Client: The target is a thioesterase from Prevotellaceae, possibly just one domain of it: MRKIKNPWMDKEGYNCFGCSPDNPIGVHMEFFEDGDDIISFWKPQTHYQGWIDTMHGGILCTLIDEIAGWVIFRKLQTSGMTTHLEIRYKKPVMTTEPQITLRAHIAEQRRNLVTIEVTLENSKGEICTEGKATYFAFNKEKAKEMGFTSCELEGEELLPM

The starting binder is a nanobody: QVQLQESGGGVVGPGGSLRLACAFSGRTFSINQLAWFRQTPGEERDFVAAILRFSPKTSYGDFVEGRFTITRDNAKNTVNLQMNFLKPEDTADYYCAAVIQRSETDVTIYWGQGTQVTVSS

Predicted starting complex, target first:
Amino acid sequence: MRKIKNPWMDKEGYNCFGCSPDNPIGVHMEFFEDGDDIISFWKPQTHYQGWIDTMHGGILCTLIDEIAGWVIFRKLQTSGMTTHLEIRYKKPVMTTEPQITLRAHIAEQRRNLVTIEVTLENSKGEICTEGKATYFAFNKEKAKEMGFTSCELEGEELLPM
Amino acid sequence: QVQLQESGGGVVGPGGSLRLACAFSGRTFSINQLAWFRQTPGEERDFVAAILRFSPKTSYGDFVEGRFTITRDNAKNTVNLQMNFLKPEDTADYYCAAVIQRSETDVTIYWGQGTQVTVSS
């Protein structure tokens, strides 16, 4: 898998809670491409707790919404907005987990409406949270007006042929 | 499942130009790289040009010598090859290809049917 370059790093006013590395209170997600999937590895911390030693369910929703948006950036090369987010909590996620893994892919697309399925796994590989996001994908002109240009992989080289 | 269709081939005199187009369709969102190859009867396919799906990086076969330019239009799902200063040696069947890499070892290549380019004096 290959790390995805953050397309927003040089955009004036960019301070996303989900992905800006410079947001001092953000969750600082980074993203990778693995075939059809977008992946994020994320480390829980105690300042994100809801119950003692347990991740706040709202923070997990933030992670899931963010990776779904990055599926739009990378796979459709445009921006968009969340119109619906459905979350199913199956197992608690402890703030002491050494790492969690989010994996997302496009499940369905009808014109500009895109359904993205997301899984969130603990360090043992158990699915703790499932998400289903519906995004409205903007056309290319609208995305350009919002500052989106392209979403590329870091250090990507042509495959030898 | 990706389908590719080339067009734009034909007959041209030495020094002439042609523009090849390739339309791709199907499950296209996983395509990483697009390419053109050529083949003369009895020979293996020769690499002509490649371009990354979402980056401007390109590569060309040595024989191109700056004469060809690969481009793509992701909105239209097309990849094109502008061929200038054509030589009789460029006579071949030209094929477009779409590459899907799922891992370092899981690479699938889809091929078009080809379009004939003939450069004759």

Where does it sit?

Consultant: Mainly on the target's tail, E156 to M161, with D36 and Q77 in other loops and a helix carrying R74 and K75 nearby. Every structure and outcome here is a computational prediction, not an assay result. Numbering is sequential along each chain, without an antibody scheme. Each mutant is built on the best design so far, the reference.

Client: Take F54R. The binder's F54, in CDR2, rests against target Q77.

Consultant: Predicted affinity rises, and this becomes the reference. R54 lies along target R74, K75 and Q77, hydrogen-bonding to the backbone of the first two. Those bonds may outweigh the nearby like charges.

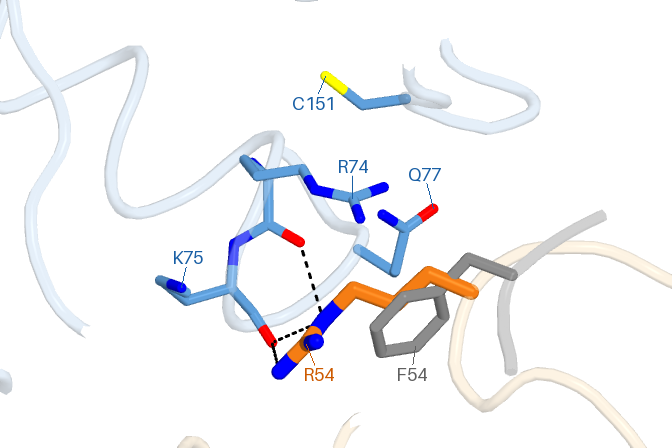
F54R beside target R74, K75 and Q77, with the old side chain gray, the new one orange and target residues blue. The close-ups each come from a single predicted structure, whose polar contacts are dashed; the text goes by what most predictions agree on, which may be fewer bonds.

Client: What about V99G? That CDR3 valine leans on target L159 and M161.

Consultant: It outperforms the reference in silico and is kept. Glycine hardly reaches either residue, but the binder's Q33 and I109 now meet M161, while F47 loses it. Removing the side chain perhaps lets the tail settle more comfortably.

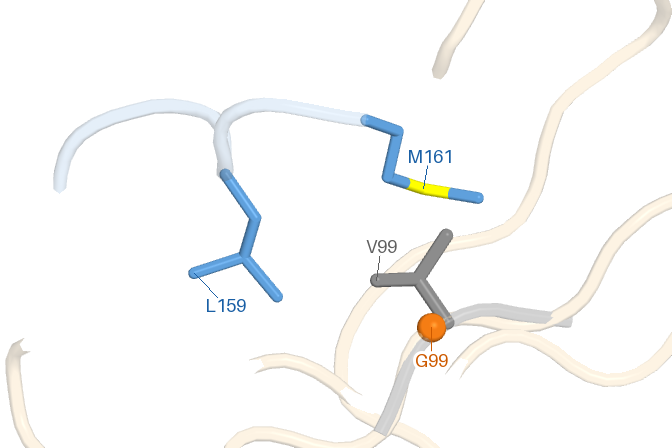
V99G with target L159 and M161.

Client: And I109W, replacing a CDR3 isoleucine that sits against target M161?

Consultant: Computed binding goes down sharply. The tryptophan keeps that contact and hydrogen-bonds to the backbone of target P160, but M161 leaves the binder's Q33 and A35 and regains F47. The large ring probably nudges the methionine out of place.

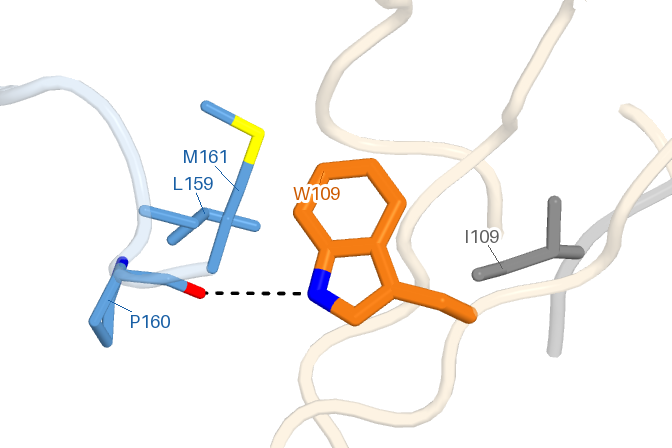
I109W with target L159, P160 and M161.

Client: How does I100R fare? This CDR3 isoleucine has no lasting contact with the target.

Consultant: It is predicted to be neutral and isn't retained. R100 forms a salt bridge with target D36, but the binder's S30 loses its hydrogen bond to that aspartate, so the two changes may cancel.

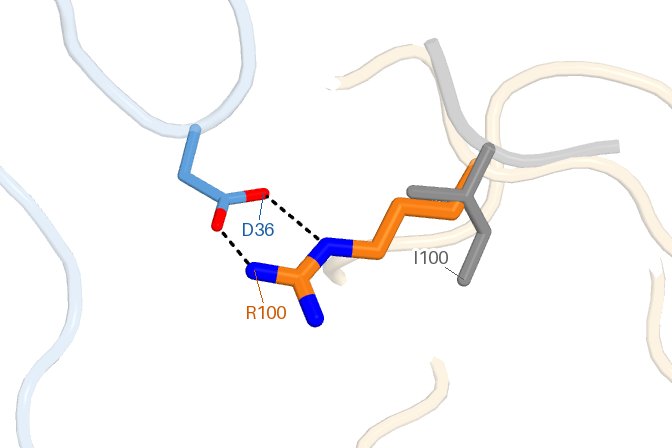
I100R with target D36.

Client: Consider A35F+A50L+R54K. A35 in CDR1 touches target M161, A50 in CDR2 grazes L158, and R54 holds the backbone of R74 and K75.

Consultant: Predicted affinity falls steeply, and the mutant has no reliable placement on the target. Enlarging two alanines could crowd the tail, but no single substitution can be blamed.

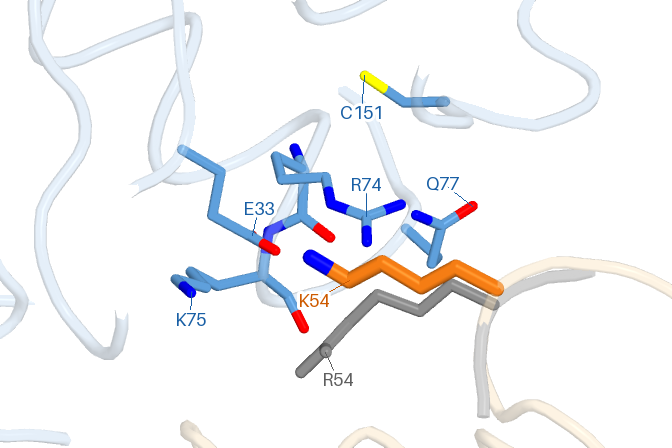
R54K, with the mutant laid onto the earlier design's pose, near target E33, R74, K75 and Q77.

Client: What does Q33R do? This CDR1 glutamine contacts target L158, L159 and M161, and hydrogen-bonds to the L159 backbone.

Consultant: It is predicted to be strongly deleterious, leaving the binding mode uncertain. A compact amide can pair with backbone amid hydrophobic side chains, whereas arginine is probably too long and too charged for that space.

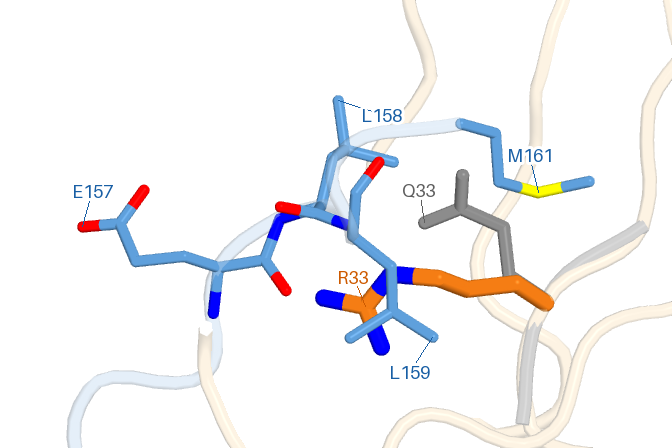
Q33R, laid onto the earlier design's pose, with target E157, L158, L159 and M161.

Client: And A97M, at the base of CDR3, where alanine just brushes target M161?

Consultant: That mutant underperforms badly in silico, and no dependable complex emerges. The longer side chain plausibly takes up room that the target's methionine needs.

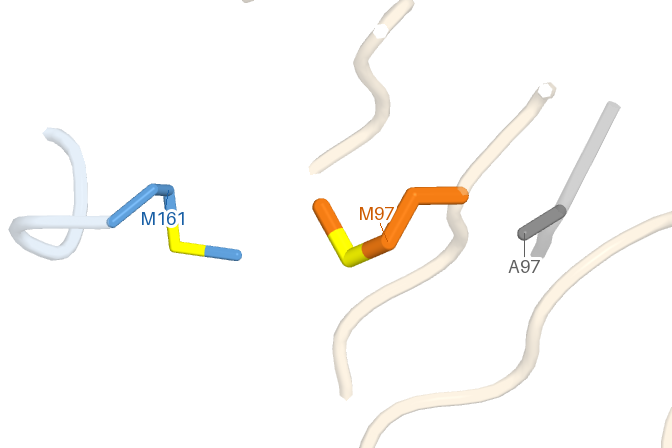
A97M with target M161.

Client: What happens with S30K+S55Y+P56Y? S30 in CDR1 hydrogen-bonds to target D36. In CDR2, S55 rests on target E152 and P56 skims it.

Consultant: Computed binding goes down a long way, with no trustworthy pose. A lost hydrogen bond, two bulky rings or a loop loosened by losing proline could each contribute, and this mutant can't separate them.

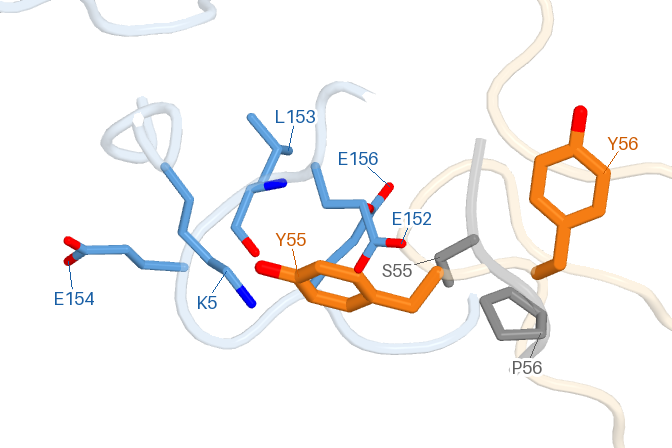
S55Y and P56Y, laid onto the earlier design's pose, near target E152, L153, E154 and E156.

Client: How about S59D? That CDR2 serine only just reaches target L158.

Consultant: Predicted affinity is about unchanged, so the reference still carries just F54R+V99G. The aspartate lies more fully against L158, but a carboxylate presumably gains little from a leucine.

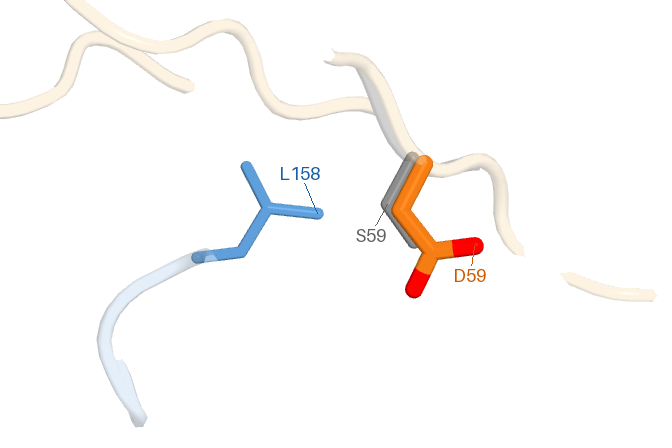
S59D with target L158.

Client: Take N32R+R54F+I100R. N32 in CDR1 grazes target E33 and L159, R54 lies along R74, K75 and Q77, and I100 has no steady partner.

Consultant: Computed binding goes up, making this the reference. R32 forms salt bridges with target E33 and E156, despite R74 nearby, and R100 pairs with D36. The restored F54 touches only Q77, while the binder's S30 and S55 lose their holds on D36 and E152. The salt bridges likely make up for those losses, though this mutant alone can't apportion credit.

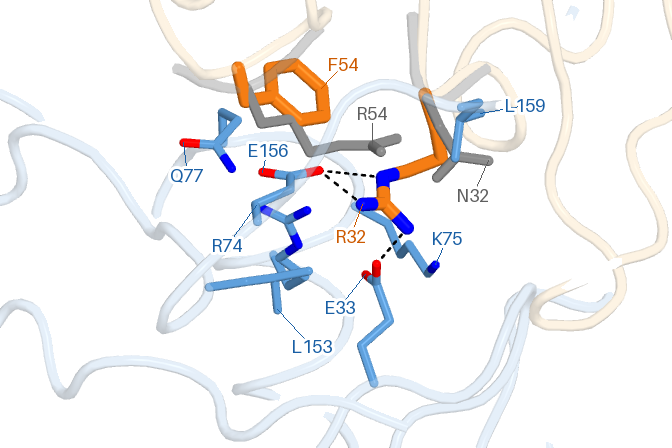
R54F and N32R, with target residues including E33, R74, Q77 and E156.

Client: And T105D, at a CDR3 threonine with no regular target contact?

Consultant: The substitution is predicted to be neutral and is left out. Aspartate finds no partner either, which suggests this position lies outside the interface.

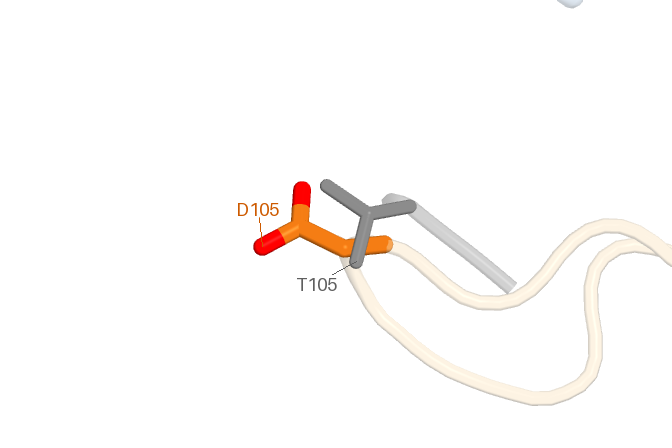
T105D, with no target residue close enough to be drawn.

Client: What of S55I? In this reference, the CDR2 serine lightly touches target E156.

Consultant: It performs about level in silico, so serine stays. The isoleucine meets target E152, and the binder's F29 picks up Q109. Packing against such polar side chains probably adds little.

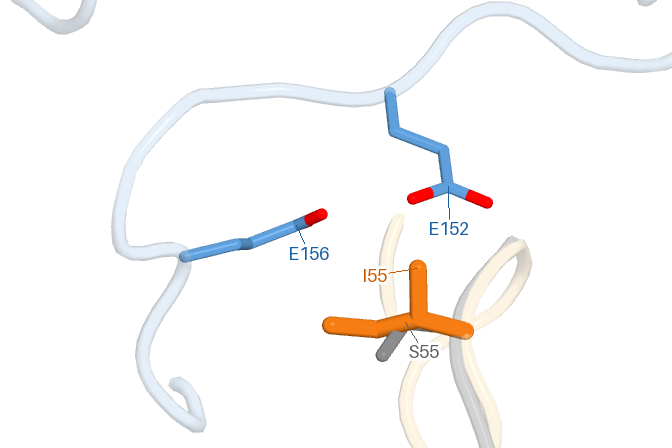
S55I with target E152 and E156.

Client: What about R32N, which returns asparagine where arginine bridges target E33 and E156?

Consultant: Predicted affinity falls substantially. N32 rests against target L159, and both salt bridges are gone. Since only this position changes, the mutant shows that the reference depends on R32, most likely for its charge and its reach to both glutamates.

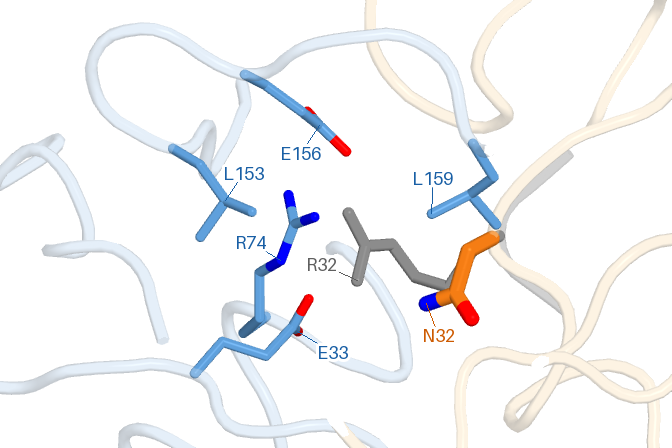
R32N with target E33, R74, E156 and L159.

Client: And L52R? This CDR2 leucine lies against target E156, E157 and L158.

Consultant: The mutant underperforms by a wide margin in silico and can't be placed with confidence. Despite the neighboring glutamates, the position seems to need a hydrophobic side chain to cover L158 and the nonpolar parts of the tail.

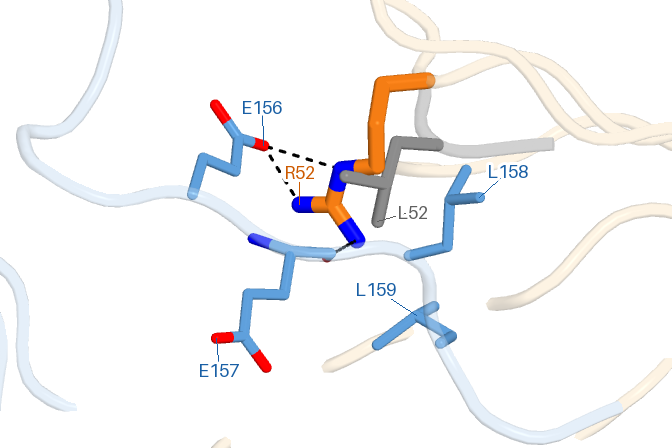
L52R with target E156, E157, L158 and L159.

Client: How does F54Y do, adding a hydroxyl to the ring beside target Q77?

Consultant: It is predicted to be deleterious, so phenylalanine stays. Tyrosine still lies against Q77, and the contacts don't explain the drop.

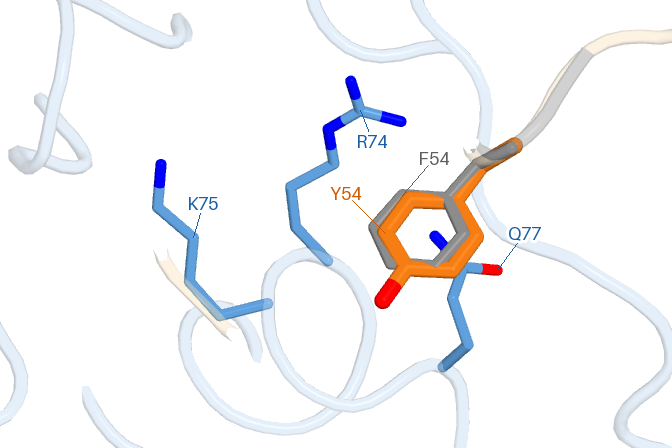
F54Y with target R74, K75 and Q77.

Client: Which design comes out best overall?

Consultant: The one carrying N32R+V99G+I100R, with position 54 back at its original phenylalanine. Its predicted affinity is far above the starting nanobody's, and its interface is modelled with confidence.

Its sequence is: QVQLQESGGGVVGPGGSLRLACAFSGRTFSIRQLAWFRQTPGEERDFVAAILRFSPKTSYGDFVEGRFTITRDNAKNTVNLQMNFLKPEDTADYYCAAGRQRSETDVTIYWGQGTQVTVSS

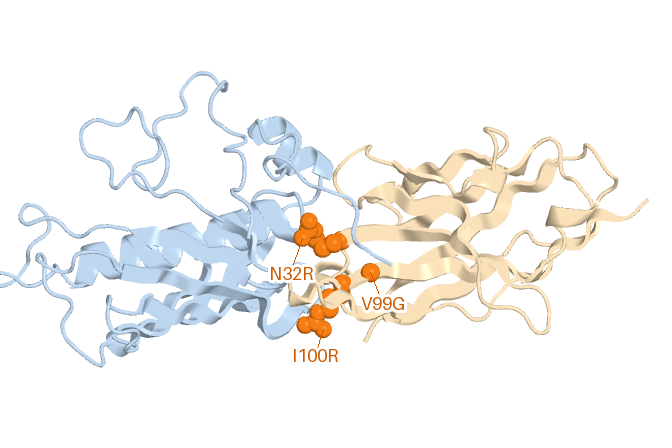
The final complex, with the target pale blue, the binder pale orange and side chains that differ from the start as orange spheres.

Client: So what does this target want from a binder?

Consultant: The predictions favor a snug, uncharged cradle for the target's L158, L159 and M161. On the binder, that means Q33 bonding to the tail's backbone, hydrophobic L52, and A35, F37 and I109 around the methionine, with Q101 and V107 against L159. Glycine at 99 and alanine at 97 appear to leave useful room.

Around that cradle, they favor positive side chains that reach the target's acidic residues. R32, paired with E33 and E156, has the clearest support. K57 pairs with E157 and R100 with D36, although I100R alone is predicted to be neutral. At binder position 54, arginine is favored over phenylalanine in the starting design, and phenylalanine over tyrosine in the final one. The substitutions at 59 and 105, and isoleucine at 55, make little computed difference.

What the predictions disfavor is extra bulk near target M161, as with methionine at binder position 97 or tryptophan at 109, and arginine at 33 or 52, within the cradle itself.